Q: The target is 5-formyltetrahydrofolate cyclo-ligase from Bacteroidales.

Target sequence: MFSERNKDVITRKTELRKEIADLKKQIPLEQKQQEARAVFGKVETLPEFKSAENILLYWSTSDELPTHEIIEKWSVKKQIILPTVVGEKLILKPYMPGKNMKKGALGIWEPDTEDNFTGDIDLMIIPGIAFDSDKNRLGRGKAFYDRFLANKRLVKIGVGFDLQLLPRIPSEKSDIKMDKVITASHLIE

Starting minibinder: QTQKLVFEQKIGKAKVEVWRVVKHFFVIVEDKKGEYDFKILKTTDEKEAIAEAKALLEEVAAQ

Backbone model:
């Protein structure tokens, strides 16, 4: 693998996604929850969070930094918005406390409503496969967030487990950088 | 804290870095043309990680 010195960036991204996925399987659930509480505790200290009314977050899968607890907590005073996918577009749905979620396209859980959120997003909290110290983000490779963020000026906070923050990751000039990256042990600004 | 540069070496224009990331070793190698590659090593032993990185640097430098 290392003997192929002219690999393109797409191949390097694909390989890193596989390596990180394998490492995440080794994290005990209790540690995932502990890291999530630490990450979101740091987010709560930020002026960007304190002033935000409409927060775009994600409904975590089992291999992502958990969000279900913090979504319920924050929904008391904030409007939480969750993404879903329709066709090739990322569509925004309001989280509704006390109401059910449903499984939508591509197995992504979403609020069970036909209403879309059309207001302004004040803060976006984004998962990733990996981040680096220059605030680059490696996603799952479907480019939904990258297309959504094209030509938008939103405060973007990347979140993940400590092992997802690397010294450097493969990146392209067209990739969208985060404004901050936060893990349990790090706050990169 | 969860990232630490534990080794670096050059042979001509080729170079390698070994980082400890939490409990795993992450290697960055650059060849003579300035092309980078990245890998998470399977070993969790620092001496083994450095030995693997040295071998990779020698291979890349010999291109």
């Amino acid at each position: 693998m290392f003997s192929e010195r002219n690999k393109d960036v797409i191949t390097r991204k694909t390989e890193l996604r596989k390596e990180i996925a394998d490492l995440k399987k080794q994290i005990p659930l209790e540690q995932k929850q502990q890291e999530a509480r630490a990450v979101f505790g740091k987010v709560e200290t930020l002026p960007e969070f304190k002033s935000a009314e409409n927060i775009l977050l994600y409904w975590s899968t089992s291999d992502e930094l958990p969000t279900h607890e913090i979504i319920e907590k924050w929904s008391v005073k904030k409007q939480i918005i969750l993404p879903t996918v329709v066709g090739e577009k990322l569509i925004l749905k309001p989280y509704m406390p006390g109401k059910n979620m449903k499984k939508g396209a591509l197995g992504i859980w979403e609020p069970d409503t036909e209403d879309n959120f059309t207001g302004d997003i004040d803060l976006m909290i984004i998962p990733g496969i990996a981040f680096d110290s220059d605030k680059n983000r490696l996603g799952r490779g479907k480019a939904f967030y990258d297309r959504f963020l094209a030509n938008k000026r939103l405060v973007k906070i990347g979140v993940g487990f400590d092992l997802q923050l690397l010294p450097r990751i493969p990146s392209e000039k067209s990739d969208i950088k985060m404004d901050k990256v936060i893990t349990a042990s790090h706050l990169i600004e | 804290q969860t990232q630490k540069l534990v080794f670096e070496q050059k042979i001509g224009k080729a170079k390698v870095e070994v980082w400890r990331v939490v409990k795993h070793f992450f290697v960055i190698v650059e060849d003579k043309k300035g092309e980078y590659d990245f890998k998470i090593l399977k070993t969790t032993d620092e001496k083994e990680a450095i030995a693997e990185a040295k071998a990779l640097l020698e291979e890349v430098a010999a291109q």

A: Nothing here is measured in the lab; the structures and all changes in binding are computed predictions.

Q: What does Q3L do in the binder's first strand?

A: Computed binding goes up. Glutamine hydrogen-bonds to the backbone of target L165 and lies against L166 and P167. Leucine gives up that bond but makes nonpolar contact with all of these residues, while binder V21 gains target L163 and binder I28 gains P167. This greasy stretch of the target probably suits a hydrocarbon side chain better than an amide. The candidate becomes the running best.

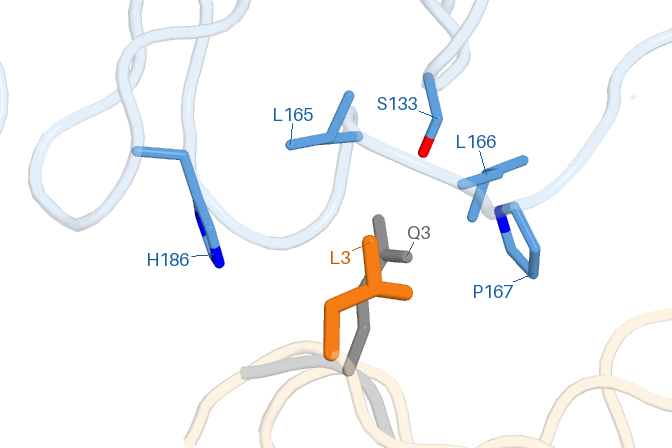
Q3L near target L165, L166 and P167, with the old side chain in gray, the new one in orange and target residues in blue. These views use one predicted model apiece and draw its polar contacts as dashes; a bond that most other predictions lack is treated as absent in the text.

Q: And T2S, in the loop next door?

A: Predicted binding is about the same. Serine, like threonine, touches target D162 and hydrogen-bonds to H186. Both carry a hydroxyl, so threonine's extra methyl seems to add little. The running best keeps T2.

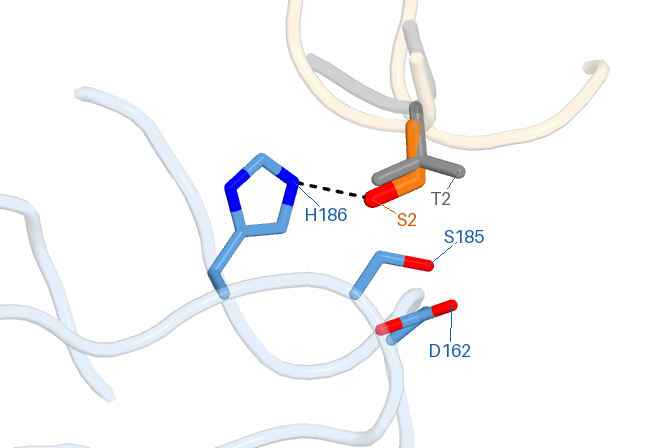
T2S beside target D162, S185 and H186.

Q: What about L56I, in the binder's helix?

A: Computed binding holds steady. Leucine only grazes target R5, whereas isoleucine rests against target F2, and binder E59 picks up target M1. These contacts at the start of the target chain bring no evident gain, and L56 stays.

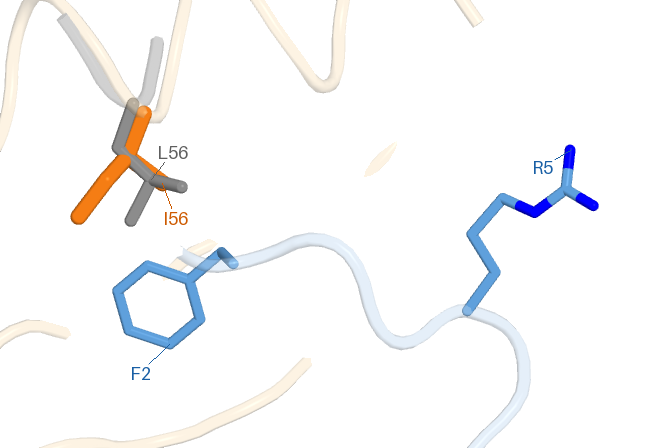
L56I with target F2 and R5.

Q: How does Y36P fare, in the fourth strand?

A: It is predicted to bind better. Tyrosine lies against target R168 and hydrogen-bonds to it. Proline loses those interactions but preserves the backbone hydrogen bond to target R12. R168 now touches binder I28 and forms a salt bridge with binder E30, so removing the ring may free the arginine for other partners. P36 joins L3 in the running best.

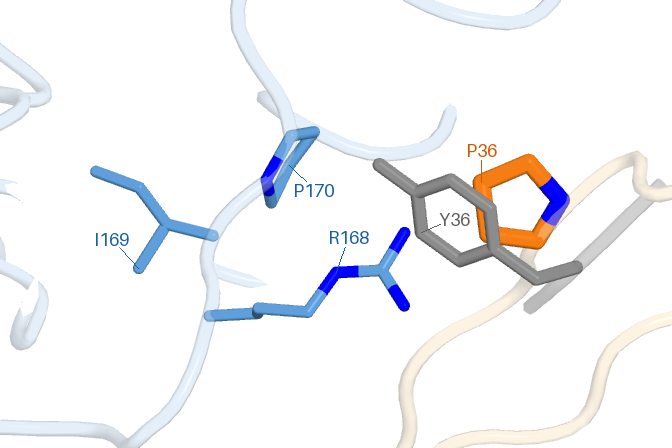
Y36P near target R168, I169 and P170.

Q: What happens with F38I, further along that strand?

A: Computed binding goes down. Phenylalanine reaches target R12, R168, I169 and P170, while the smaller isoleucine sits against L16, L166 and P167 instead. Binder I40 also loses target L16 and I20. Leaving the R168 to P170 loop less covered is a plausible cost, despite a new salt bridge from binder E17 to R168. The running best retains F38.

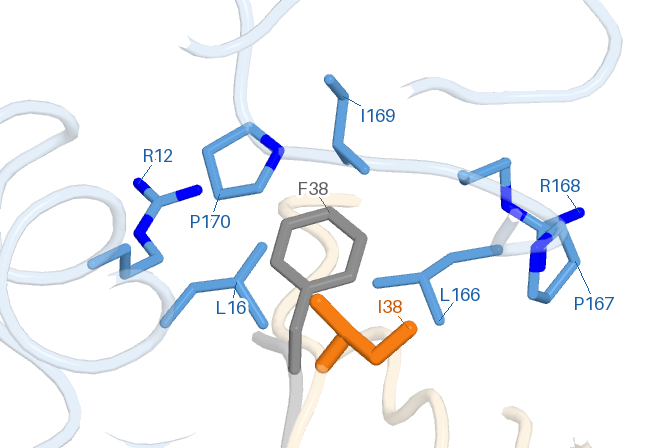
F38I among target R12, L16 and the stretch from L166 to P170.

Q: And I40N, on the same strand?

A: This candidate is predicted to bind far worse. Isoleucine nestles against L16, E19, I20 and L23 on a target helix and makes a backbone hydrogen bond to E19. Asparagine keeps only a contact with E19, and binder F38 loses target R12. In this setting, a small polar group appears to be a poor replacement against a largely nonpolar surface. I40 remains.

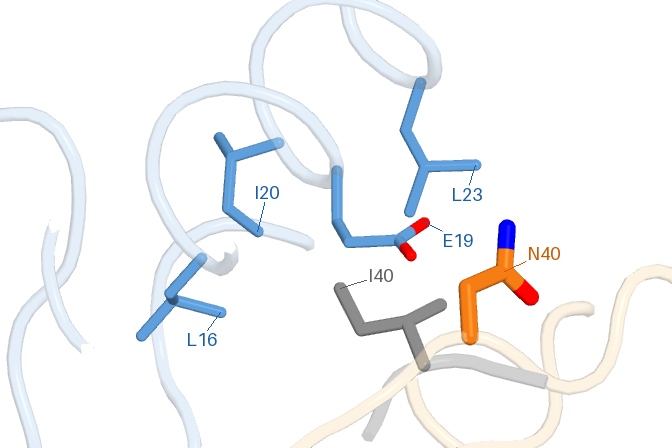
I40N facing target L16, E19, I20 and L23.

Q: What does I40H give?

A: Computed binding again drops sharply. Histidine touches target E19 and L23, but misses L16 and I20 and lacks the backbone hydrogen bond. As with asparagine, binder F26 shifts from target P167 to L23, and binder F38 loses R12. The polar ring apparently cannot fill isoleucine's place among these neighbours, so the running best is unchanged.

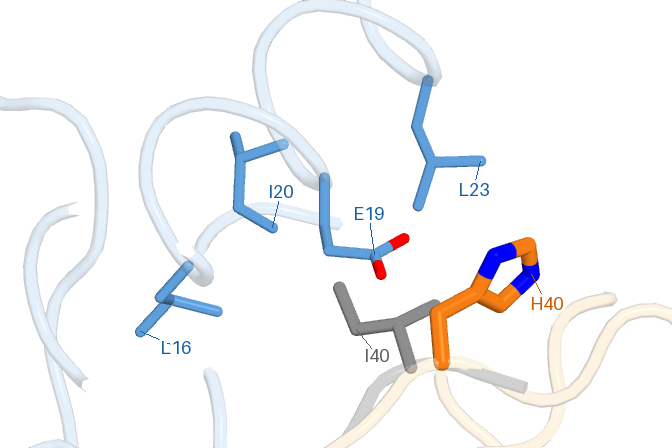
I40H facing target L16, E19, I20 and L23.

Q: How about D37Q, also in the fourth strand?

A: There is no real change in predicted binding. Aspartate sits near target E15, another negative charge. Neutral glutamine removes that pairing and touches target K7. Since nothing measurable in the prediction is gained, the repulsion may be mild. D37 is kept.

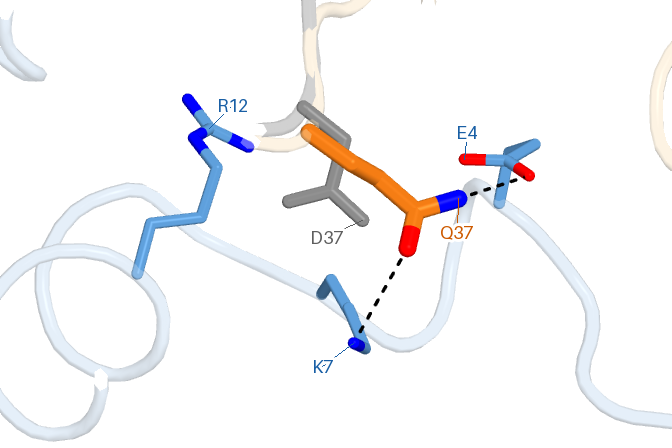
D37Q with target E4, K7 and R12.

Q: What happens when P36W, F38I and I40N come together?

A: The combination is predicted to bind better. Tryptophan keeps the backbone hydrogen bond to target R12 and covers R168, I169 and P170, which binder F38 touched before. I38 moves to target L166. N40 gives up the nonpolar helix contacts but hydrogen-bonds to target E19, which also gains a salt bridge with binder K42. Binder F26 moves onto target L23, while binder I28 and E30 let go of R168.

F38I and I40N each lower computed binding alone, so context matters. Tryptophan may take over phenylalanine's job and let the strand settle differently, but no candidate tests P36W by itself. All three substitutions enter the running best.

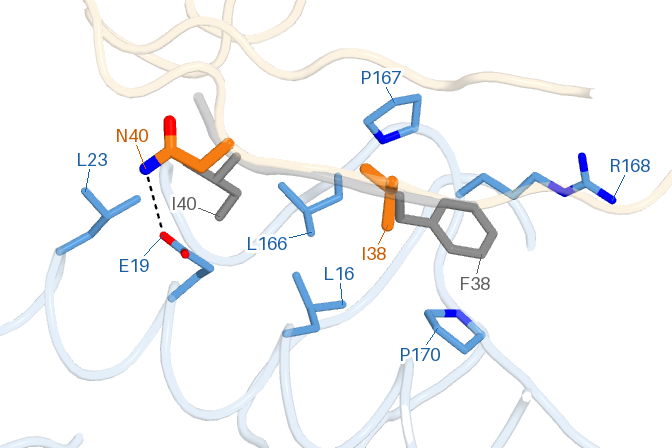
F38I and I40N with target L16, E19, L23, L166, P167, R168 and P170.

Q: What about F26Q, E35D and K42R together?

A: Computed binding falls a long way. In the third strand, phenylalanine spans target L23 and L166; glutamine instead touches P167 and hydrogen-bonds to the backbone of R168. Arginine at loop position 42 has no lasting target contact, so lysine's salt bridge to E19 disappears. Position 35 only brushes the target with either side chain. Binder W36 also loses I169, P170 and its bond to R12. Any of these losses could contribute, and the blame cannot be assigned to one substitution. None is carried forward.

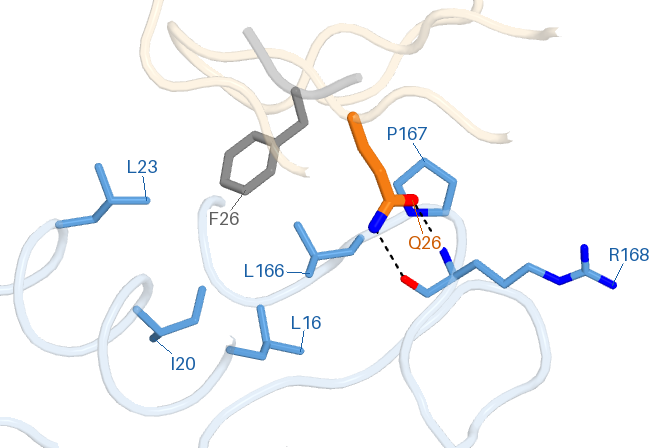
F26Q amid target L16, I20, L23, L166, P167 and R168.

Q: And W19F with V22I and I38Y?

A: This set is predicted to bind much worse. In the second strand, F19 still touches target P167. Loop residue 22 leaves target D162 and L163 for Q26. Tyrosine at 38 leaves L166 for E15, L16 and E19, hydrogen-bonding to the backbone of E15 and L16. Meanwhile, binder T2 loses D162 and H186, and binder L3 loses L165. The binder seems to shift toward the target helix at the expense of this other patch, though the responsible substitution is unclear. The running best stays as it is.

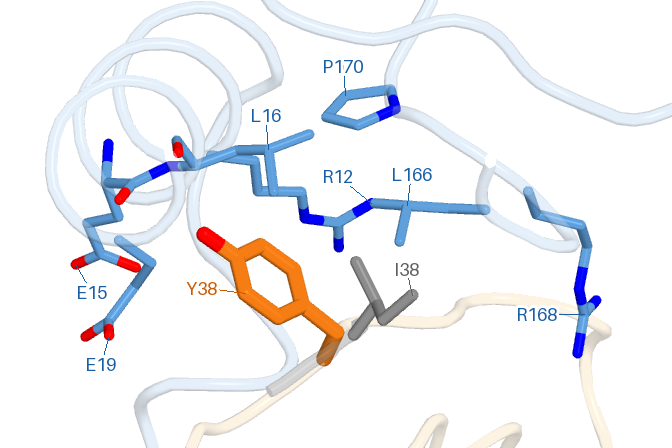
I38Y with target R12, E15, L16, E19, L166, R168 and P170.

Q: Back in the first strand, what does L3M do?

A: Computed binding is essentially level. Methionine keeps leucine's contacts with target L165 and L166 and adds P167. Elsewhere, binder E30 regains its salt bridge to target R168, while binder K42 loses its own to E19. Either nonpolar side chain seems to suit position 3, and leucine is retained.

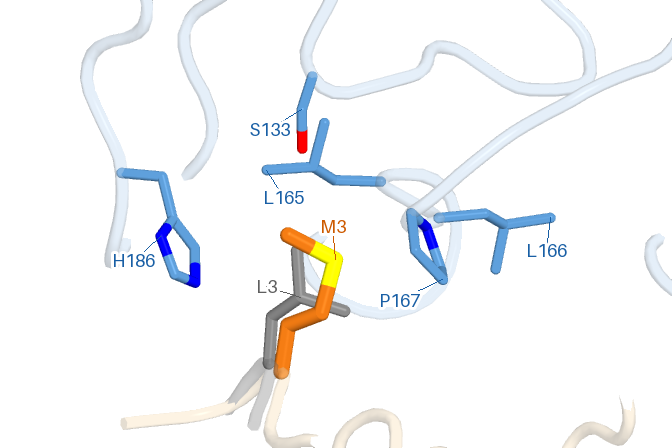
L3M beside target L165, L166, P167 and H186.

Q: And E30L, in the third strand?

A: Predicted binding hardly moves. In the running best, glutamate only skims target R168, and leucine makes no consistent contact. With W36 against that arginine, position 30 appears peripheral. E30 stays.

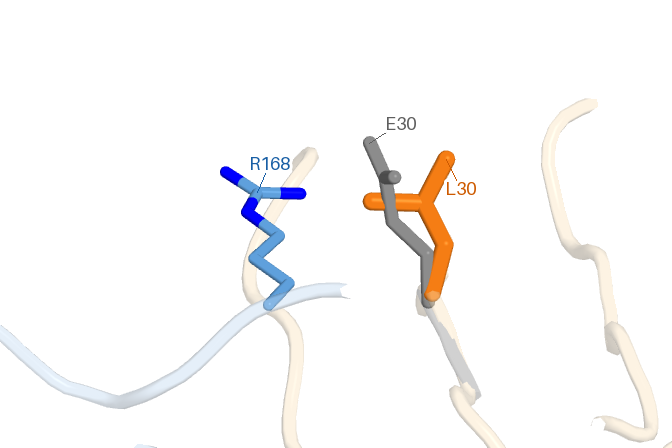
E30L near target R168.

Q: What comes of W19I, in the second strand?

A: The candidate is predicted to bind worse. Both side chains touch target P167, so the contacts alone do not explain the drop. A broad aromatic face may cover proline better or support the binder's own sheet, but that is conjecture. The running best keeps W19.

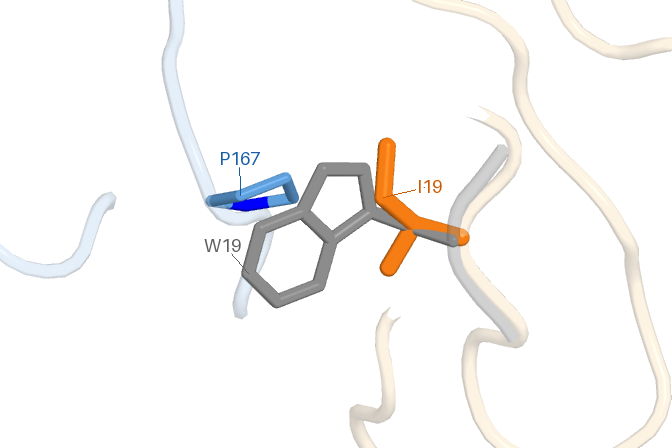
W19I against target P167.

Q: How do H24R, I38Q and N40Y do together?

A: Computed binding goes down steeply. Arginine at 24, in the third strand, touches target L23 as histidine does. Glutamine at 38 loses L166 and makes only glancing contacts. Tyrosine at 40 loses asparagine's hydrogen bond to E19, but lies against E19, I20, L23 and L166 and bonds to the backbone of L163. Binder F26 loses L23, and the salt bridge from binder K42 to E19 breaks. The bulky tyrosine may displace useful neighbours, or glutamine may suit the nonpolar site poorly; these effects cannot be separated. The set is not kept.

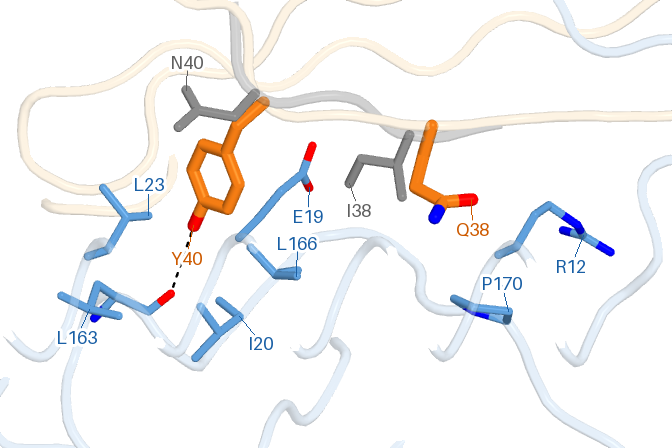
N40Y and I38Q with target R12, E19, I20, L23, L163, L166 and P170.

Q: Which design is best overall?

A: It is the candidate that combines P36W, F38I and I40N with the earlier Q3L. Relative to the start, it carries Q3L, Y36W, F38I and I40N. It is predicted to bind far better, and its modelled interface is a confident one.

Final sequence: QTLKLVFEQKIGKAKVEVWRVVKHFFVIVEDKKGEWDIKNLKTTDEKEAIAEAKALLEEVAAQ

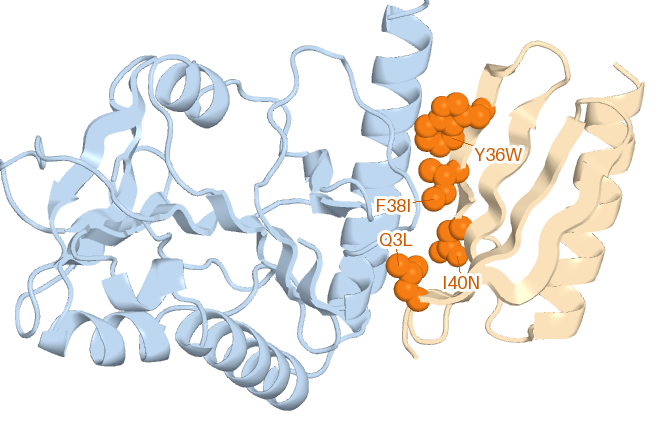
The final complex, with the target in pale blue, the binder in pale orange and side chains that differ from the start as orange spheres.

Q: What does this target want from a binder?

A: The predictions favor nonpolar cover along the target's stretch from L163 to P170. At binder position 3, leucine or methionine suits L165 and L166. Binder V21, V22, I28 and I38 add aliphatic contacts, F26 links L166 to the helix at L23, and tryptophan is preferred over isoleucine at 19, against P167. Every improved design also has a large aromatic side chain on target R168, I169 and P170, supplied by either F38 or W36.

Polar contacts border this surface: a hydroxyl side chain at binder position 2 for target H186, and the backbone of position 36 for target R12. At position 40 the preference depends on the neighbours. Isoleucine is favored alongside P36 and F38, whereas asparagine works with W36 and I38, joining K42 at target E19.

The predictions argue against shrinking F38 with nothing else to cover its site, making position 40 polar on its own, and combinations that pull the binder off D162, H186 or the I169 and P170 pair. The substitutions tried at 30, 37 and 56 make little difference to computed binding. Positions 36, 38 and 40 are best judged as a group.